# A nanobody against a bacterial DNA repair protein

Our target was a bacterial methylated-DNA--[protein]-cysteine S-methyltransferase, a protein that repairs DNA by moving a methyl group from a damaged base onto its own cysteine.

Target sequence: MRQKLTPFQKAVYAATMEIPLGETRSYAWIARRIGSPKSSRAVGNALNKNPYAPFVPCHRVISSDGSLGGFRGGLVKKLRLLKQERKFSRAKKSMVVSR

Our binder was a nanobody of 126 residues, numbered sequentially here rather than by an antibody scheme.

Starting sequence: QVQLQESGGGLVQPGSSLRLSCAASGFDEDDDMEHWVRQAPGKGPEWVSIIIDILGLTNYATSVKGRFSISRDNPSKTLYLQMNSLRPEDSAVYYCARSRPGTNVTPLGNLDFDYRGQGTQVTVSS

Computed backbone of the complex, before any changes:
């Protein structure tokens, strides 16, 4: 096993996988979702170490005030991923309406 | 040394089910992400599904969510894609693929996987 993931890391990554494409959640939301509501800083640290990005979509986790927070690949990449996903999600909704 | 081989494709009617298999050898099972990707004629590749075995987690493209199910038999390292309620737009060559942690592969962008099989054809036509 090349990476030794803690139960906390696995819980954070599982909750992060629940965030739909085109949506975002806060670090505090993740902390509450995993039953550790005071753990937002630790959530951020676990997401910064995420080796499965972007399939475990840590780019979808942002600060409660709407700012980007951190991202292992840099904030430019985080913003690009979020914009691409929002564009894709909006296109899917338009296709449904036009039918 | 590393090998991926897909099977289980075929010609089926709309509404049918198919189960694709992917035999894998020569991989370290604890740090790879395993995917299904498809490519229809004249189109670019489309990411379909992922399983991250060490986490026990799966995810799907919006277009197949609720209809397709990815799974893995850990002893044999065989990856599966159960495809239910097939539609003509699901017609494509289906590939299994692997990516390593830190890869540049993204579901909506770069689909140049480190490892990909030869593909199996799925055709959904009445």
């Amino acid at each position: 096993m090349r990476q030794k993931l803690t139960p906390f890391q696995k819980a954070v990554y599982a909750a992060t996988m629940e965030i739909p494409l085109g949506e975002t959640r806060s670090y505090a939301w993740i902390a509450r979702r995993i039953g550790s509501p005071k753990s937002s800083r630790a959530v951020g640290n676990a997401l910064n170490k995420n080796p499965y990005a972007p399939f475990v979509p840590c780019h979808r986790v942002i600060s409660s005030d709407g700012s980007l927070g951190g991202f292992r690949g840099g904030l430019v990449k985080k913003l690009r991923l979020l914009k691409q996903e929002r564009k894709f999600s909006r296109a899917k909704k338009s296709m449904v309406v036009s039918r | 040394q590393v090998q991926l081989q897909e099977s289980g494709g075929g010609l089926v009617q709309p509404g049918s089910s198919l189960r694709l298999s992917c035999a894998a050898s020569g991989f370290d099972e604890d740090d790879d992400m395993e995917h299904w990707v498809r490519q229809a004629p004249g189109k670019g590749p489309e990411w379909v599904s992922i399983i991250i075995d060490i986490l026990g987690l799966t995810n799907y493209a919006t277009s197949v969510k609720g209809r397709f199910s990815i799974s893995r038999d850990n002893p044999s390292k065989t990856l599966y894609l159960q495809m239910n309620s097939l539609r003509p737009e699901d017609s494509a060559v289906y590939y299994c693929a692997r990516s390593r942690p830190g890869t540049n592969v993204t579901p909506l962008g770069n689909l140049d996987f480190d490892y990909r099989g030869q593909g199996t054809q799925v055709t959904v036509s009445s």

The site brought together the target's N-terminal stretch, a helix carrying Lys10, Tyr13, Ala14 and Met17, and a loop including Pro51, Tyr52 and Phe55. It also took in Leu21 and the helical residues Gln84, Glu85 and Phe88. The nanobody met this surface with its binding loops, CDR1, CDR2 and CDR3, and with framework residue Trp47.

Bear in mind that every structure was predicted, and every verdict on binding was computed from those structures rather than measured. Each design was built on the best one so far, the current lead, and compared with it.

## CDR3 and CDR1 at the interface

Introduced into the starting binder, p.Leu108Gly was a large setback for predicted binding. In CDR3, Leu108 had rested against the target's Leu21, Gln84, Glu85 and Phe88, with a hydrogen bond from its backbone to Gln84. Glycine held none of these contacts. Removing the side chain probably uncovered a partly hydrophobic patch and loosened the loop, so the starting sequence remained the current lead.

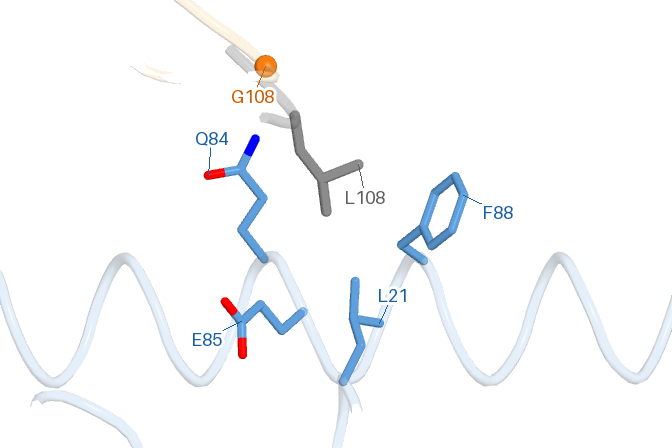
The p.Leu108Gly edit, with the old residue in gray, the new one in orange, and target Leu21, Gln84, Glu85 and Phe88 in blue. Dashes in these pictures mark polar contacts in a single prediction; the text counts only contacts that most of the models share.

The p.Gly102Asn variant, modelled with the target, was seemingly a stronger binder and became the current lead. This CDR3 position kept its backbone hydrogen bond to the backbone of target Pro51, and asparagine added packing against that proline. Elsewhere, binder Pro101 left Pro51 and binder Asp31 reached target Gln3. A side chain here may have filled spare room while steadying the existing bond.

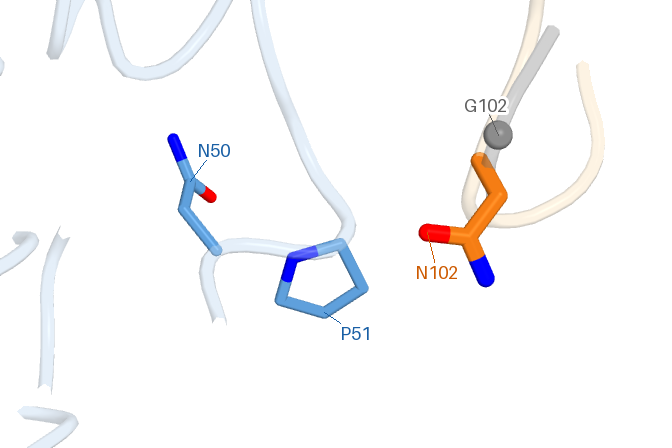
The p.Gly102Asn edit beside target Asn50 and Pro51.

The modelling suggested that p.His35Trp greatly loosened binding relative to the current lead, and it was dropped. His35, in CDR1, had lain against target Phe55. With tryptophan, the nanobody could not be placed reliably, so we had no new contacts to inspect. The larger ring may simply not have fitted among the binder residues around Phe55.

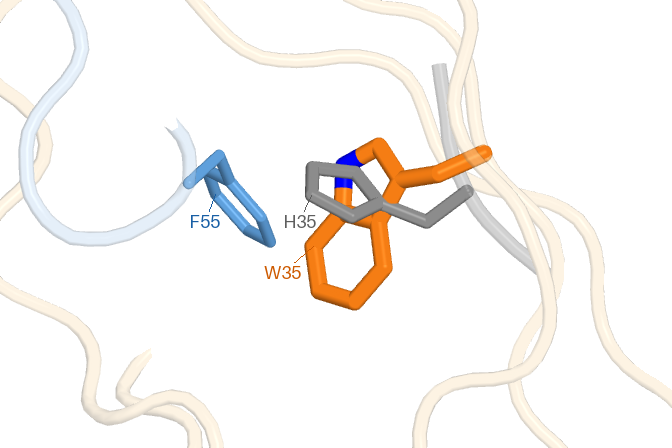
The p.His35Trp edit with target Phe55.

Next, p.Asp28Thr + p.Glu29Phe raised predicted binding, and both CDR1 edits were carried forward. Position 28 had no stable target contact before or after, while Phe29 only grazed the target's Met1, against which glutamate had rested. The contacts therefore did not explain the gain. Removing negative charge or altering the loop's shape might have helped, but neither edit could be credited alone.

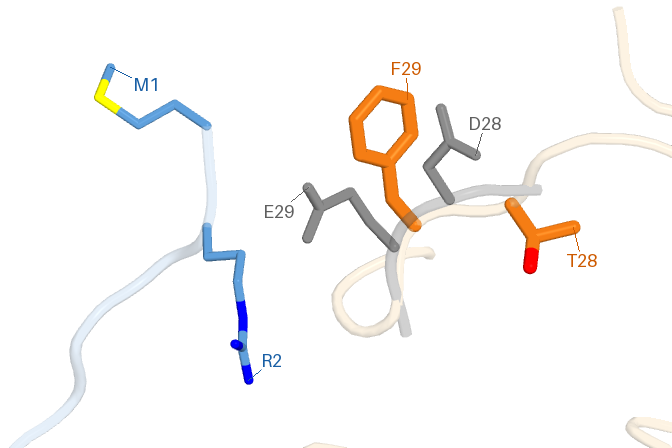
The p.Asp28Thr + p.Glu29Phe edits with target Met1 and Arg2.

When p.Val105Met was introduced, the computed verdict was severe impairment, and valine stayed. Both side chains at this CDR3 position contacted target Phe55, although binder Pro101 lost its contact with target Gln3. Notice that keeping a contact did not guarantee keeping the fit: compact, branched valine plausibly suited this space better than long, flexible methionine.

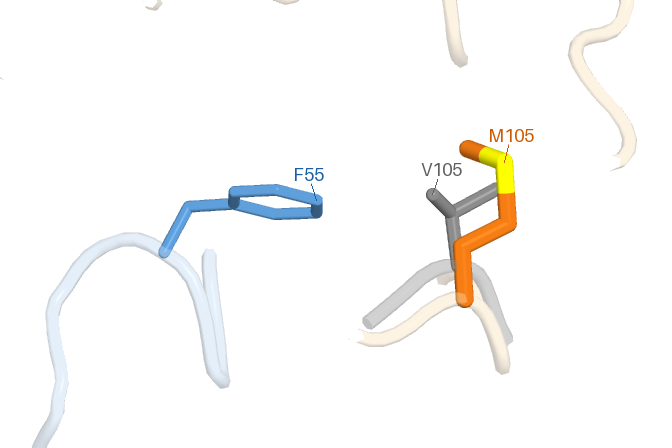
The p.Val105Met edit beside target Phe55.

Introduced together, p.Thr58Ile + p.Asn102Gly were a major setback for predicted binding, and neither was kept. Position 58, in CDR2, only brushed target Met17 either way. Glycine at 102 preserved the backbone bond but gave up asparagine's packing on target Pro51 and a hydrogen bond to target Arg72 seen in the current lead. Binder Asp30 also lost a salt bridge to target Arg2. The earlier single edit at 102 made this reversal the likely cause, though Ile58 could have contributed.

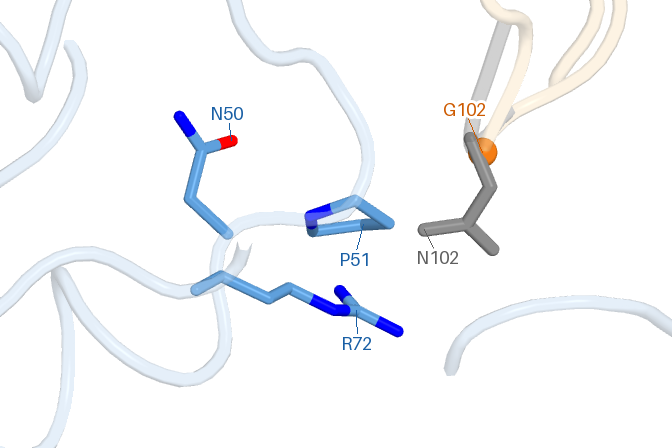
The p.Asn102Gly edit with target Asn50, Pro51 and Arg72.

## The Lys10 helix and the surrounding surface

The p.Leu55Asp variant, modelled in complex, appeared a far weaker binder and was set aside. In CDR2, Leu55 had nestled among the target's Leu5, Lys10, Tyr13 and Tyr52. Aspartate retained only Lys10, adding a backbone hydrogen bond to it, and binder Met33 lost target Phe55. You might expect an acid to suit a nearby lysine, but no salt bridge appeared, and the lost hydrophobic packing probably outweighed the new bond.

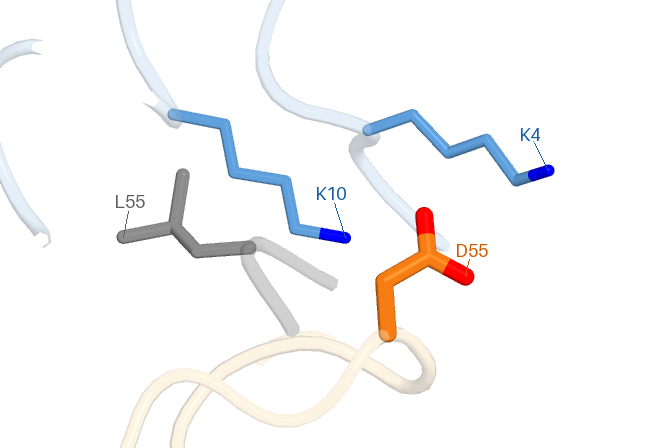
The p.Leu55Asp edit near target Lys4 and Lys10, with the old binder laid onto the new pose.

The modelling indicated that p.His35Val sharply loosened binding, leaving the current lead in place. Where histidine had met target Phe55, valine gave no trustworthy arrangement of the complex. Both a larger and a smaller replacement had now fared badly, suggesting that this CDR1 position depended on histidine's particular shape or polarity.

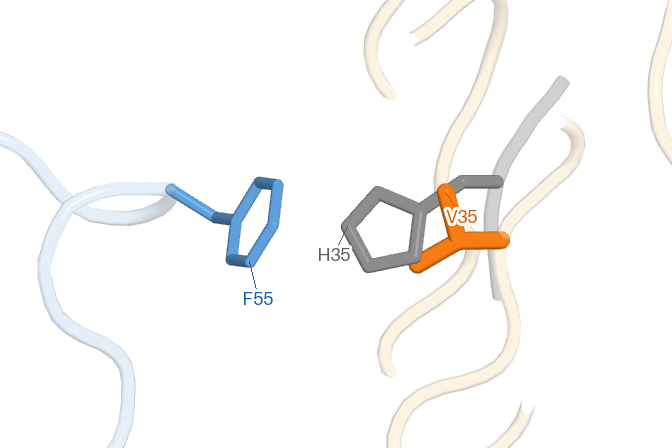
The p.His35Val edit with target Phe55.

In the next design, p.Asn59Asp kept predicted binding about steady and was not adopted. Both residues at this CDR2 position merely skimmed target Met17. Swapping an amide for a similarly sized acid apparently mattered little where contact was so light.

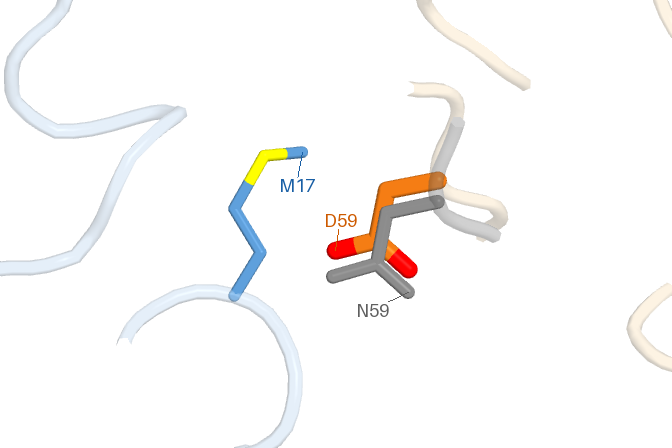
The p.Asn59Asp edit beside target Met17.

When p.Phe29Met was introduced, the computed verdict was essentially no change, so phenylalanine stayed. The faint contact between this CDR1 position and target Met1 disappeared. Elsewhere, binder Leu108 gained a backbone hydrogen bond to target Gln84, while binder Asp31 lost one to the backbone of target Gln3. An aromatic ring at 29 thus seemed dispensable.

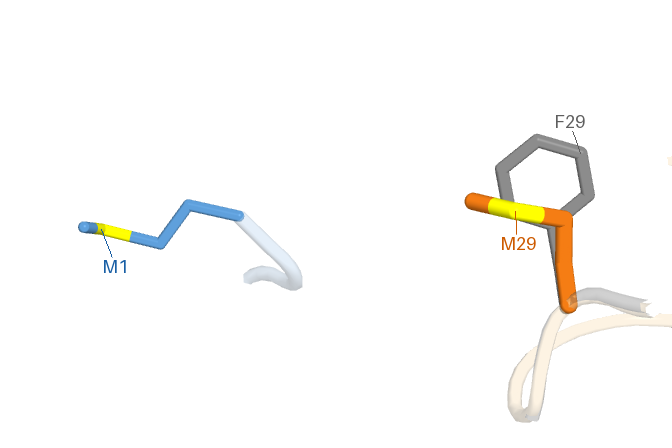
The p.Phe29Met edit with target Met1.

Introduced into the current lead, p.Leu55Arg was a setback for predicted binding and was discarded. Arginine made a backbone hydrogen bond to target Lys10 but reproduced none of leucine's packing, and binder Met33 again lost target Phe55. A new salt bridge from binder Asp31 to target Arg2 evidently did not compensate. With either charge disfavored, this CDR2 position appeared to prefer a nonpolar side chain.

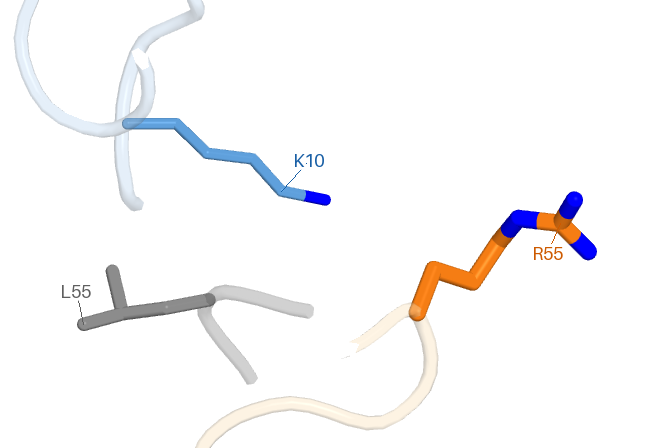
The p.Leu55Arg edit near target Lys10, with the old binder superimposed on the new pose.

## Around Phe55, Met17 and the N-terminal stretch

The p.Thr103Asn variant, modelled with the target, was seemingly a weaker binder, and threonine was retained. In CDR3, Thr103 had lightly touched target Ala53 and Phe55, whereas asparagine grazed only Ala53. Binder Pro101 gained target Tyr52, but binder Asp30 lost its salt bridge to target Arg2. These small changes left the cause uncertain; perhaps branched threonine helped shape the loop.

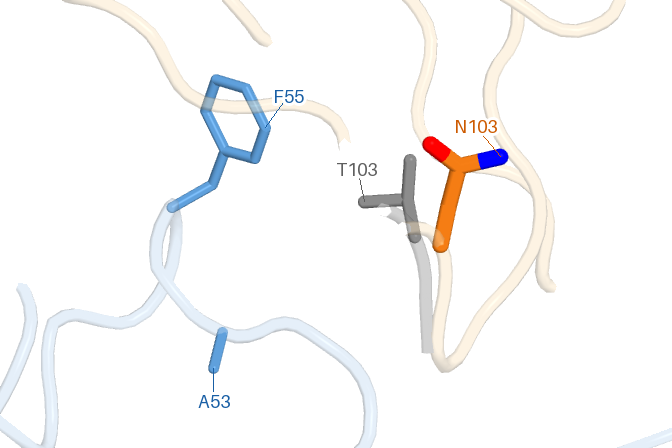
The p.Thr103Asn edit beside target Ala53 and Phe55.

The modelled complex suggested that p.Leu57Ser tightened binding, and this design became the current lead. Serine kept leucine's contact with target Met17 but let go of Ala14. Its CDR2 neighbors then changed partners: Ile52 reached target Met17, and Ile54 took over target Leu5 and Tyr52 from Leu55. The smaller residue may have let the whole loop settle more comfortably, which is a reason to look beyond the edited position.

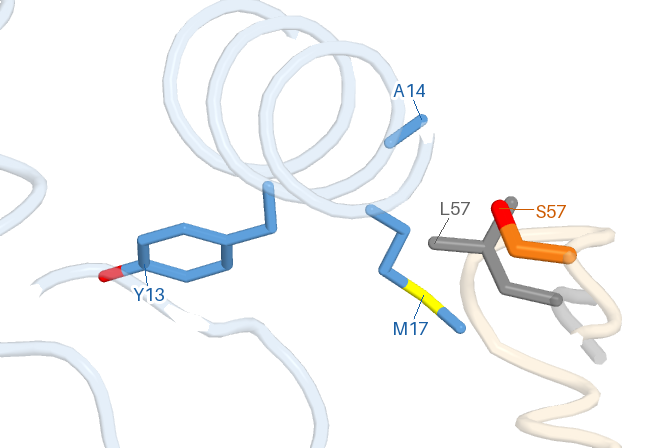
The p.Leu57Ser edit with target Tyr13, Ala14 and Met17.

On that background, p.Asp30Thr left predicted binding about level and was not carried forward. In the current lead, CDR1's Asp30 only brushed target Arg2, and threonine made no lasting contact. The salt bridge seen in some earlier models was apparently not something this design relied on.

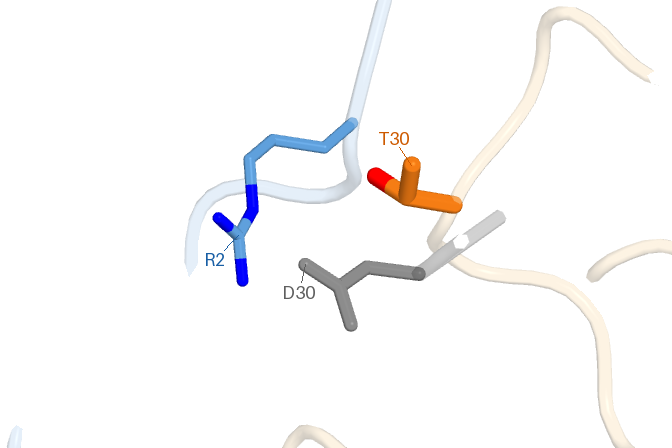
The p.Asp30Thr edit with target Arg2.

When p.Met33Gln + p.Ser57Ile were introduced, the predicted verdict was heavy impairment, and both were rejected. In CDR1, Met33 had lain against target Tyr52 and Phe55; glutamine kept Tyr52, lost Phe55 and hydrogen-bonded to the backbone of Pro51. Ile57 still met target Met17, but the nanobody shifted, parting binder Ile52 from Met17 and binder Ile54 from Tyr52. New hydrogen bonds from binder Asp32 and Asn59 apparently could not make up for the lost packing. Polarity at 33, renewed bulk at 57, or both could have been responsible.

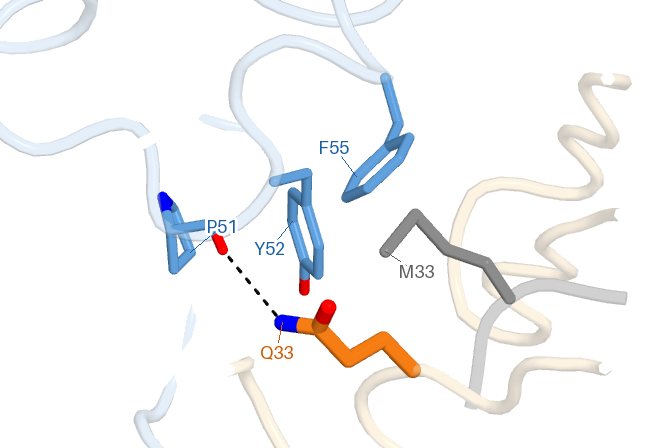
The p.Met33Gln edit with target Pro51, Tyr52 and Phe55.

Introduced as a pair, p.Ile54Glu + p.Val105Gly were a large setback for predicted binding, and the current lead stood. Ile54 in CDR2 had contacted target Leu5 and Tyr52, and Val105 in CDR3 had contacted target Phe55. No dependable pose emerged afterward. Putting charge against a hydrophobic patch and removing a side chain beside an aromatic ring were both plausible costs, which this design could not separate.

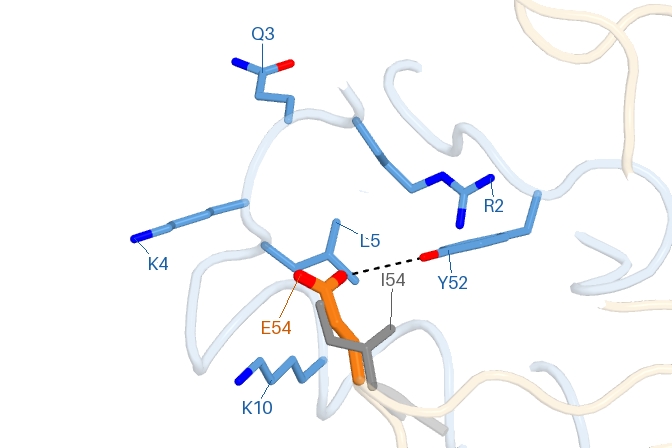
The p.Ile54Glu edit with target Arg2, Gln3, Lys4, Leu5, Lys10 and Tyr52.

## The interface as a whole

The best design of the series carried p.Asp28Thr + p.Glu29Phe + p.Leu57Ser + p.Gly102Asn. Its predicted binding ranked far above that of the start, and its interface was modelled with confidence.

Final sequence: QVQLQESGGGLVQPGSSLRLSCAASGFTFDDDMEHWVRQAPGKGPEWVSIIIDILGSTNYATSVKGRFSISRDNPSKTLYLQMNSLRPEDSAVYYCARSRPNTNVTPLGNLDFDYRGQGTQVTVSS

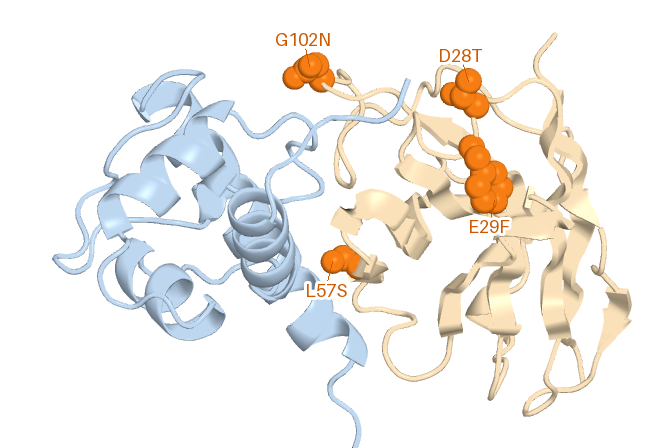
The whole final complex, with the target in pale blue, the binder in pale orange, and side chains that differ from the start as orange spheres.

So what did this target want from a binder? The predictions favored a closely fitted, largely hydrophobic surround for target Phe55, supplied by binder Met33, His35, Trp47, Ile50, Val105 and Pro107. Histidine at 35 and compact valine at 105 outranked their replacements, while Trp47, Ile50 and Pro107 were never varied. In CDR3, the models also favored leucine at 108, covering the target patch around Leu21 and Phe88, asparagine at 102 against target Pro51, and threonine at 103.

In CDR2, they favored nonpolar Ile52, Ile54 and Leu55 across the target's Leu5, Tyr13, Met17 and Tyr52, with a small serine at 57. Binder positions 29, 30 and 59 each tolerated a substitution. The changes to avoid, according to these predictions, were glycine at 102 or 108, charge at 55, and resizing the side chains at 35 or 105. Where hydrophobic packing was traded for new hydrogen bonds, the predictions favored keeping the packing.